# Mutating a helical minibinder against an OmpW family protein

The target was an OmpW family protein from Gammaproteobacteria, a member of a group of outer-membrane β-barrels. The binding site lay mostly across its β-strands, with a few loop residues at the edges.

Target sequence: MRNFKPLFVGAALAGSLVASPLMAYEAGDFVARAGWARVSPNDSAENFEGVAGDVTVEDADSLGLTFTYMFTDNIGLGVLGSWPFTVDIKGDSGALAGAGKLGEAKALPPTVTLQYHFNTGTALQPYIGAGVNYTYFFDEDTDGAIGALNLNLEDSFGLVGEAGVDFDLGNDYLVSAQVWYMQMSTQAHVSGGVGNADVDVDPWVFMIGIGKKF

The starting design was a 74-residue minibinder that met this surface with two helices.

Starting binder sequence: MKKKYKPTKLELKFIEFIFNLYEEIIKNQSKEPQKIASFVFLIMLEQFEENGFFDEELLKRAKKLKKKAKKIIQ

A model of the two together, with the target as the first chain:
Amino acid sequence: MRNFKPLFVGAALAGSLVASPLMAYEAGDFVARAGWARVSPNDSAENFEGVAGDVTVEDADSLGLTFTYMFTDNIGLGVLGSWPFTVDIKGDSGALAGAGKLGEAKALPPTVTLQYHFNTGTALQPYIGAGVNYTYFFDEDTDGAIGALNLNLEDSFGLVGEAGVDFDLGNDYLVSAQVWYMQMSTQAHVSGGVGNADVDVDPWVFMIGIGKKF
Amino acid sequence: MKKKYKPTKLELKFIEFIFNLYEEIIKNQSKEPQKIASFVFLIMLEQFEENGFFDEELLKRAKKLKKKAKKIIQ
Repeated sequence: MRNFKPLFVGAALAGSLVASPLMAYEAGDFVARAGWARVSPNDSAENFEGVAGDVTVEDADSLGLTFTYMFTDNIGLGVLGSWPFTVDIKGDSGALAGAGKLGEAKALPPTVTLQYHFNTGTALQPYIGAGVNYTYFFDEDTDGAIGALNLNLEDSFGLVGEAGVDFDLGNDYLVSAQVWYMQMSTQAHVSGGVGNADVDVDPWVFMIGIGKKF
Repeated sequence: MKKKYKPTKLELKFIEFIFNLYEEIIKNQSKEPQKIASFVFLIMLEQFEENGFFDEELLKRAKKLKKKAKKIIQ
């Protein structure tokens, strides 16, 4: 089953929240979280200059790692790292409709946010954030209809919105669910007279994990 | 079935760290926190297995931890 079900996690946590003792975050706190992350593109693309047709970018999963450092009791710095996501690129429309997988690339989307953490008086500790993402694309490879050609994707820089929730398990352990919406675009360069295409990826990124406060 | 992913040594060690952290959580927590952690852990196990993030050794360990997590949730 490939589905991530953040609503189930949220509903389960809400249903079990009984007058639990809690510790709000304090200045100097450091949190590390690890788990499963999914990049879900919300993509649109222009035609390649030499081809009338669009491409799309598929969902990808990887290992996620996030950190938060608290400057004050409410304001922190968030960092998202991950193992490389392997993303597939497929023909979507026009002359590329029905072409199937055209290639793949690896992506690293390091992300830095400024976070505001809410003190709820419970074990449930939500936060919001905003920041920037830099996405490094590498190991581009071609397949299928364009397998004899070369593919290159330009790196991306964009703004990010973030939301998340930590659930305090006691003894400085926690579980978490996190979501980002990232401005992310690239230009795909394909050889052999195919040319370039602009791709707006603009993904939702989800993470569910477990962690520890230090 | 998608093309089988082959995890790196570092990825496998990081998954092993997650397994160790989960065991630490269930060892040191009361019943309700154990259930919450186990629910989240089961979701992670399904995604890791479905996406090919386990070698043979981690798959065996994941099966054992899956049984333990399901028992805790009951």

Every structure and binding outcome described here was predicted computationally, and none was measured. In each round, a script made one mutation in the baseline, the best design up to that point.

## Round 1: L10Q

L10Q against the baseline gave a large predicted advantage to the variant. In helix 1, binder Leu10 had packed against target Trp83, and Gln10 did the same. Glutamine can lie against an aromatic ring while offering a polar tip, but the unchanged contact did not explain so large a gain. L10Q was carried forward.

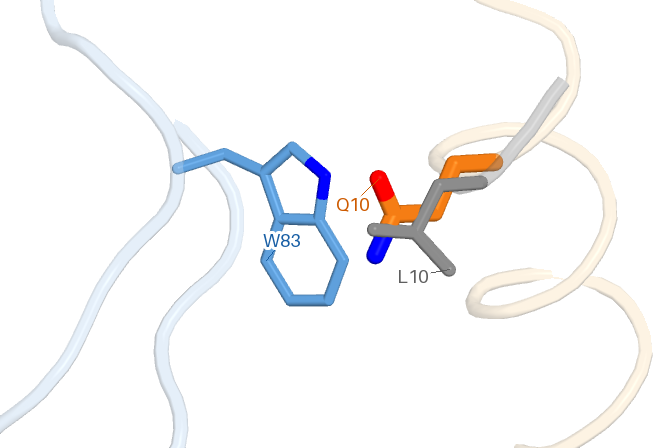
L10Q beside target Trp83, with the old side chain in gray, the new one in orange and the target in blue. Each close-up shows one of several predicted models, with close polar atoms joined by dashes; the description keeps to bonds found in a majority of the models.

## Round 2: E24W

The computed verdict on E24W was a severely impaired binder. Binder Glu24, in helix 1, had both hydrogen-bonded to target Tyr173 and rested against it, whereas the variant could not be placed reliably. Replacing the carboxylate with a bulky indole probably removed a useful hydrogen-bond acceptor and may have crowded the tyrosine. The baseline stood.

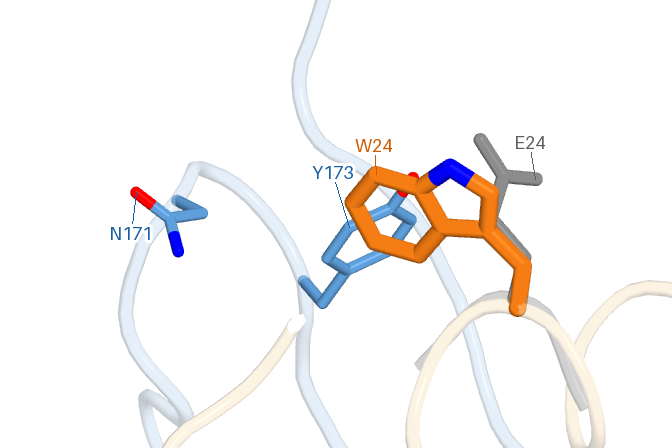
E24W laid onto the baseline pose, near target Asn171 and Tyr173.

## Round 3: A37M

The predicted effect of A37M on binding was strongly negative. Binder Ala37, in helix 2, had only grazed target Leu169 and Val175. With methionine there, no dependable binding arrangement emerged. Although these neighbors were hydrophobic, the space may have been too tight for a larger side chain. Ala37 stayed.

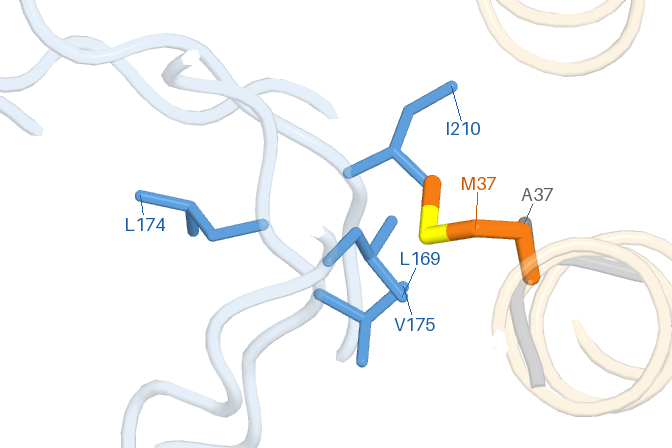
A37M overlaid on the baseline pose, with target Leu169, Leu174, Val175 and Ile210.

## Round 4: I43V

I43V roughly matched the baseline in modelled binding. In helix 2, binder Ile43 had touched target Phe4 and Ile208, while the shorter valine reached only Ile208. This suggested that the Phe4 contact was dispensable and that either branched hydrophobic residue could serve. The mutation was not adopted.

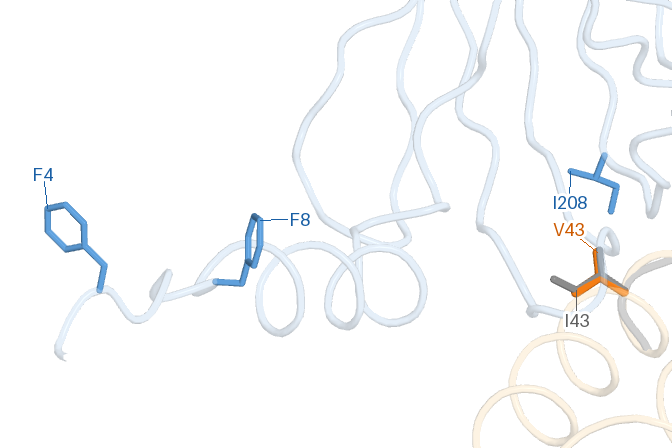
I43V with target Phe4, Phe8 and Ile208.

## Round 5: F48H

With F48H, predicted binding deteriorated sharply. Binder Phe48, in helix 2, had covered target Gly35, Trp36 and Leu63, but the variant's position on the target was uncertain. A glycine leaves a hollow in a strand surface that a phenyl ring can fill, and the smaller, more polar histidine probably suited it poorly. Phe48 was retained.

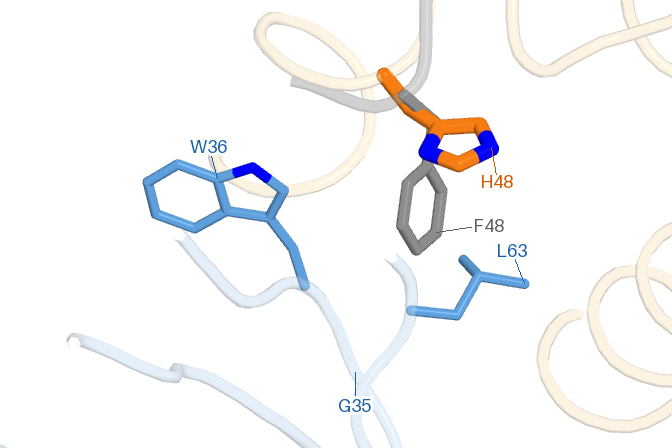
F48H superimposed on the baseline pose, beside target Gly35, Trp36 and Leu63.

## Round 6: F54Y

Between F54Y and the baseline, the predicted advantage went to the variant. Neither phenylalanine nor tyrosine at this binder loop position kept a steady contact with the target. Elsewhere, binder Gln29 gained packing against target Leu169. The added hydroxyl may have acted indirectly through the binder's conformation, though the contacts left the cause open. F54Y joined the baseline.

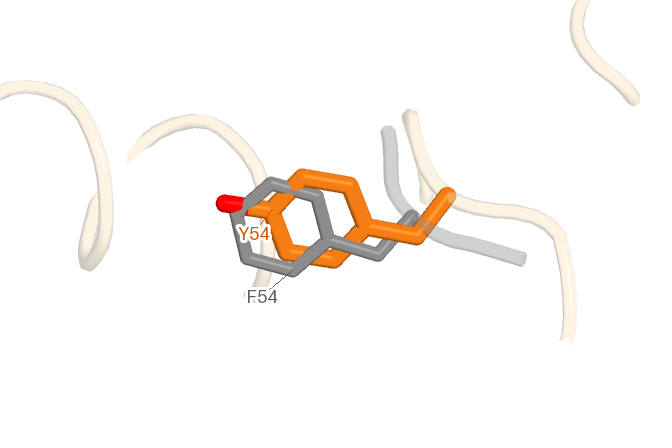
F54Y, with no target residue close enough to be drawn.

## Round 7: N28K

For N28K, the computed verdict was an improved binder. At the end of helix 1, binder Asn28 had made a backbone hydrogen bond to target Asn171. Lys28 kept it and also leaned on target Tyr173, plausibly because lysine's long hydrocarbon stem can lie along a ring. This apparently outweighed the loss of binder Gln29's hydrogen bond to the backbone of target Leu169. N28K was carried forward.

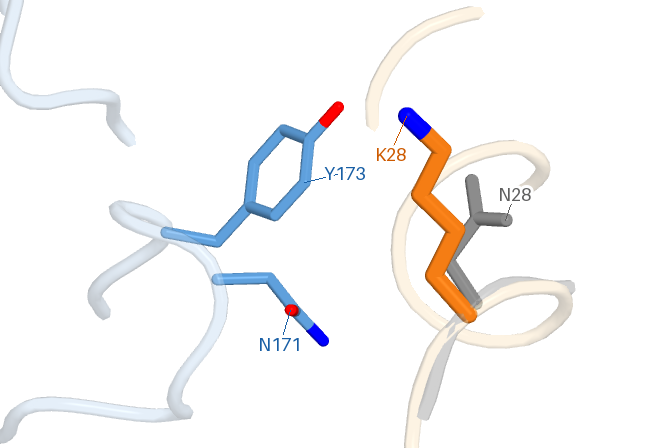
N28K with target Asn171 and Tyr173.

## Round 8: A37V

A37V had a strongly negative effect on modelled binding. Binder Val37 pressed against target Leu169 and Val175, which alanine had only brushed. However, the binder shifted, separating its Ile25 from target Leu169 and its Lys28 from target Tyr173. Together with A37M, this suggested that a small residue here let the helices sit close to the target. The baseline kept Ala37.

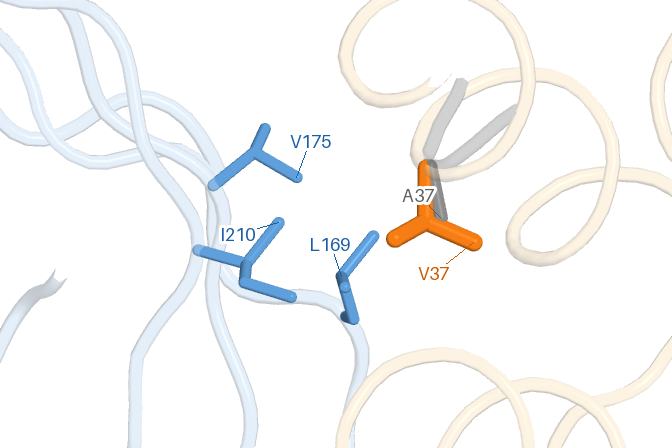
A37V with target Leu169, Val175 and Ile210.

## Round 9: F53L

F53L underperformed the baseline by a wide margin in the predictions. Phe53, in a binder loop, had spanned target Asp61, Ser62 and Leu63, whereas leucine reached only Leu63. Binder Lys28, Met44 and Phe48 also lost their packing against target Tyr173, Gly209 and Gly35, respectively. The broad ring seemed to seat the binder in a way that hydrophobicity alone could not. The mutation was dropped.

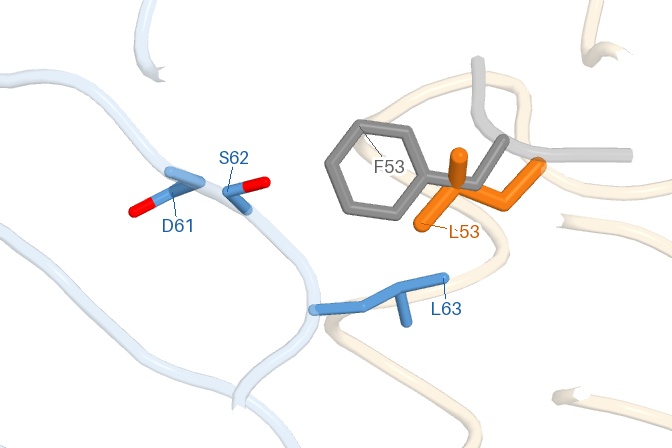
F53L with target Asp61, Ser62 and Leu63.

## Round 10: F14M

With F14M, computed binding fell far below the baseline. In helix 1, binder Phe14 had bridged target Ala34, Leu63, Leu65 and Trp83; methionine held only Leu63 and Trp83. Farther along the helix, binder Ile25 lost target Ile210, and binder Lys28 lost its contacts with target Asn171 and Tyr173. A narrow, flexible chain probably anchored the helix less well than a rigid ring. Phe14 stayed.

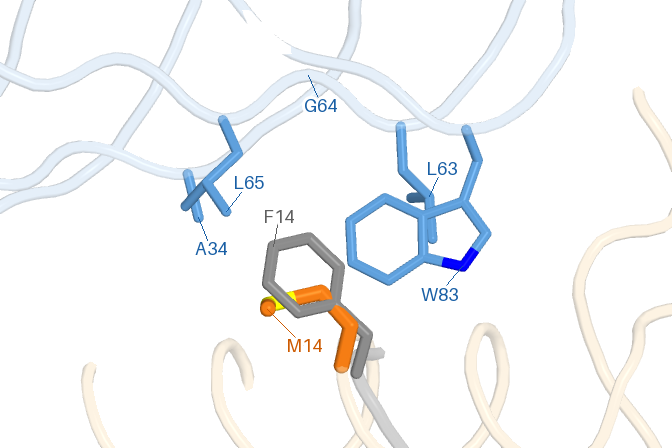
F14M with target Ala34, Leu63, Gly64, Leu65 and Trp83.

## Round 11: F53Q

F53Q against the baseline left a large predicted advantage with the baseline. Binder Gln53 merely skimmed target Leu63, where phenylalanine had covered Asp61 through Leu63. Binder Val40 gained contact with target Ile208, but binder Phe48 again lost target Gly35. Since both an aliphatic and a polar replacement fared poorly, the ring's size and flatness probably mattered. Phe53 was retained.

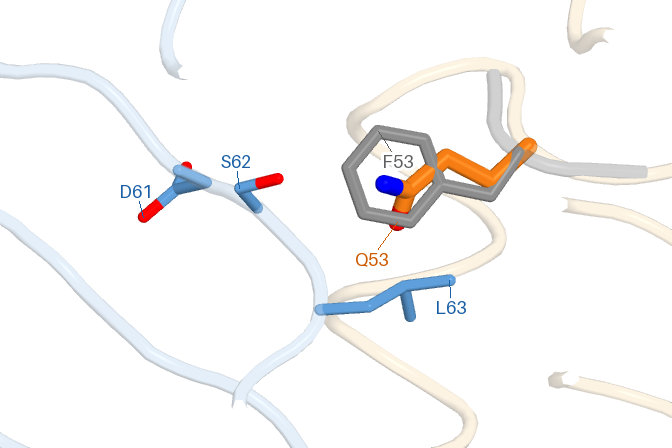
F53Q beside target Asp61, Ser62 and Leu63.

## Round 12: I25K

The verdict on I25K was a greatly impaired binder, as modelled. Binder Ile25, in helix 1, had nestled among target Leu169, Tyr173 and Ile210, and the lysine variant yielded no trustworthy complex. Burying a charge in this largely nonpolar cluster was the likely cost. The baseline was unchanged.

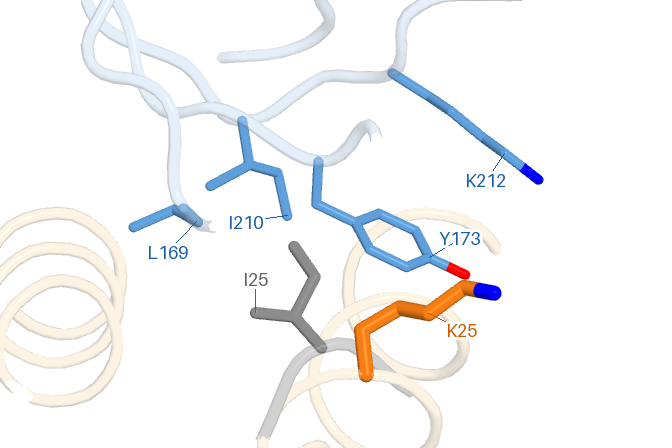
I25K laid onto the baseline pose, with target Leu169, Tyr173, Ile210 and Lys212.

## Round 13: Y22F

The expected effect of Y22F on binding was strongly negative. Binder Tyr22, in helix 1, had made only glancing contact with target Ile210, yet removing its hydroxyl left the binding mode unresolved. The interface contacts did not account for this, although a role for the hydroxyl in the binder's own fold was possible. Tyr22 stayed.

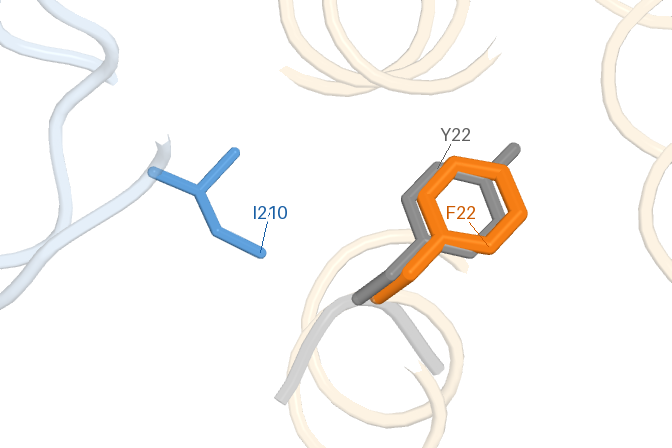
Y22F overlaid on the baseline pose, near target Ile210.

## Round 14: Q47Y

Q47Y greatly underperformed the baseline in predicted binding. In helix 2, binder Gln47 had lain against target Trp36 and hydrogen-bonded to target Arg38. The variant could not be positioned with confidence. Slender, flexible glutamine had served both partners, which a bulky tyrosine probably could not do in the same space. The mutation was discarded.

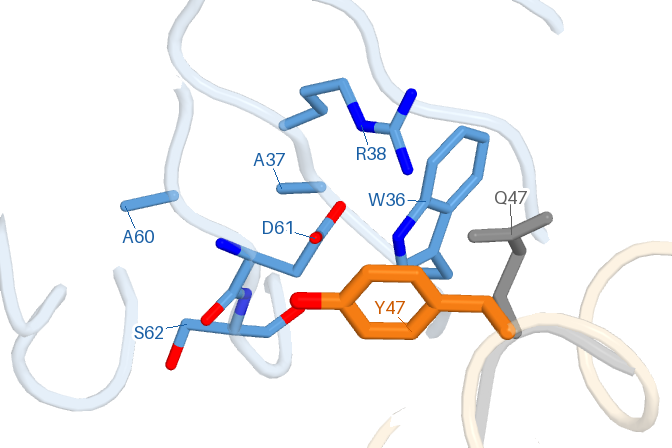
Q47Y superimposed on the baseline pose, with target residues including Trp36, Arg38 and Asp61.

## Round 15: F17L

With F17L, predicted binding improved over the baseline. Binder Phe17, in helix 1, had scarcely reached target Ala34, and leucine made no lasting target contact. The adjacent binder Ile18, however, gained packing against target Ile210. Trimming a peripheral ring may have let its neighbor settle more closely. F17L was kept.

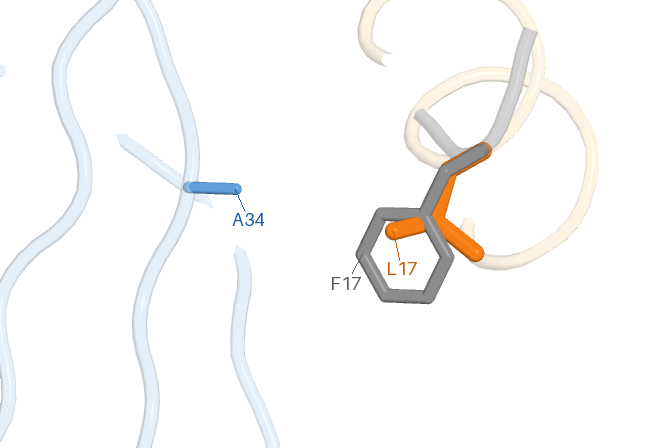
F17L near target Ala34.

## The final design

The best design was L10Q+F17L+N28K+F54Y. It was predicted to bind far better than the start, and its interface was modelled with confidence.

Final binder sequence: MKKKYKPTKQELKFIELIFNLYEEIIKKQSKEPQKIASFVFLIMLEQFEENGFYDEELLKRAKKLKKKAKKIIQ

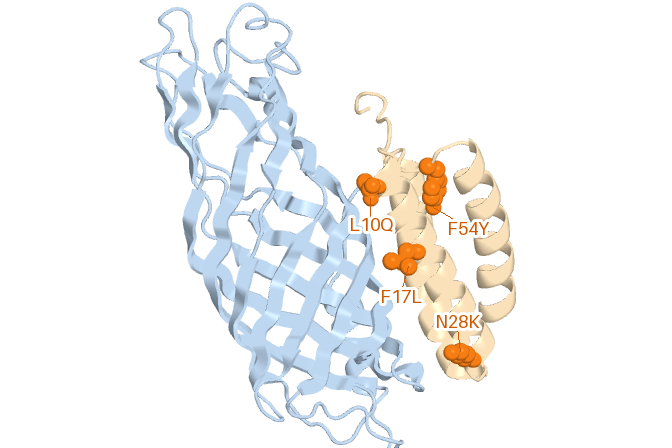
The whole final complex, with the target in pale blue, the binder in pale orange and side chains that differ from the start as orange spheres.

## What this target wants from a binder

The predictions favored a broad hydrophobic face laid across the strands. Phenyl rings at binder positions 14, 48 and 53 surrounded target Leu63, and each outperformed every replacement tried. At the other end, position 25 favored hydrophobic isoleucine against target Leu169, Tyr173 and Ile210, while position 37 favored small alanine. Position 43 accepted isoleucine or valine. Binder Ile18, Leu21, Ile36, Val40 and Met44 extended this face but were not varied.

Around that core, the models favored polar side chains that also packed: binder Glu24 and Lys28 at target Tyr173, and binder Gln47 at target Trp36 and Arg38. The final model also showed a salt bridge from binder Lys3 to target Glu104 and a hydrogen bond from binder Asn51 to target Asp61, neither tested by mutation. Outside the main interface, binder Gln10, Leu17, Tyr22 and Tyr54 were preferred for less certain reasons.

The predictions argued against replacing the three phenyl rings with smaller or more flexible groups, placing a charge at binder position 25, removing the hydroxyl at 22, or adding bulk at 24, 37 or 47.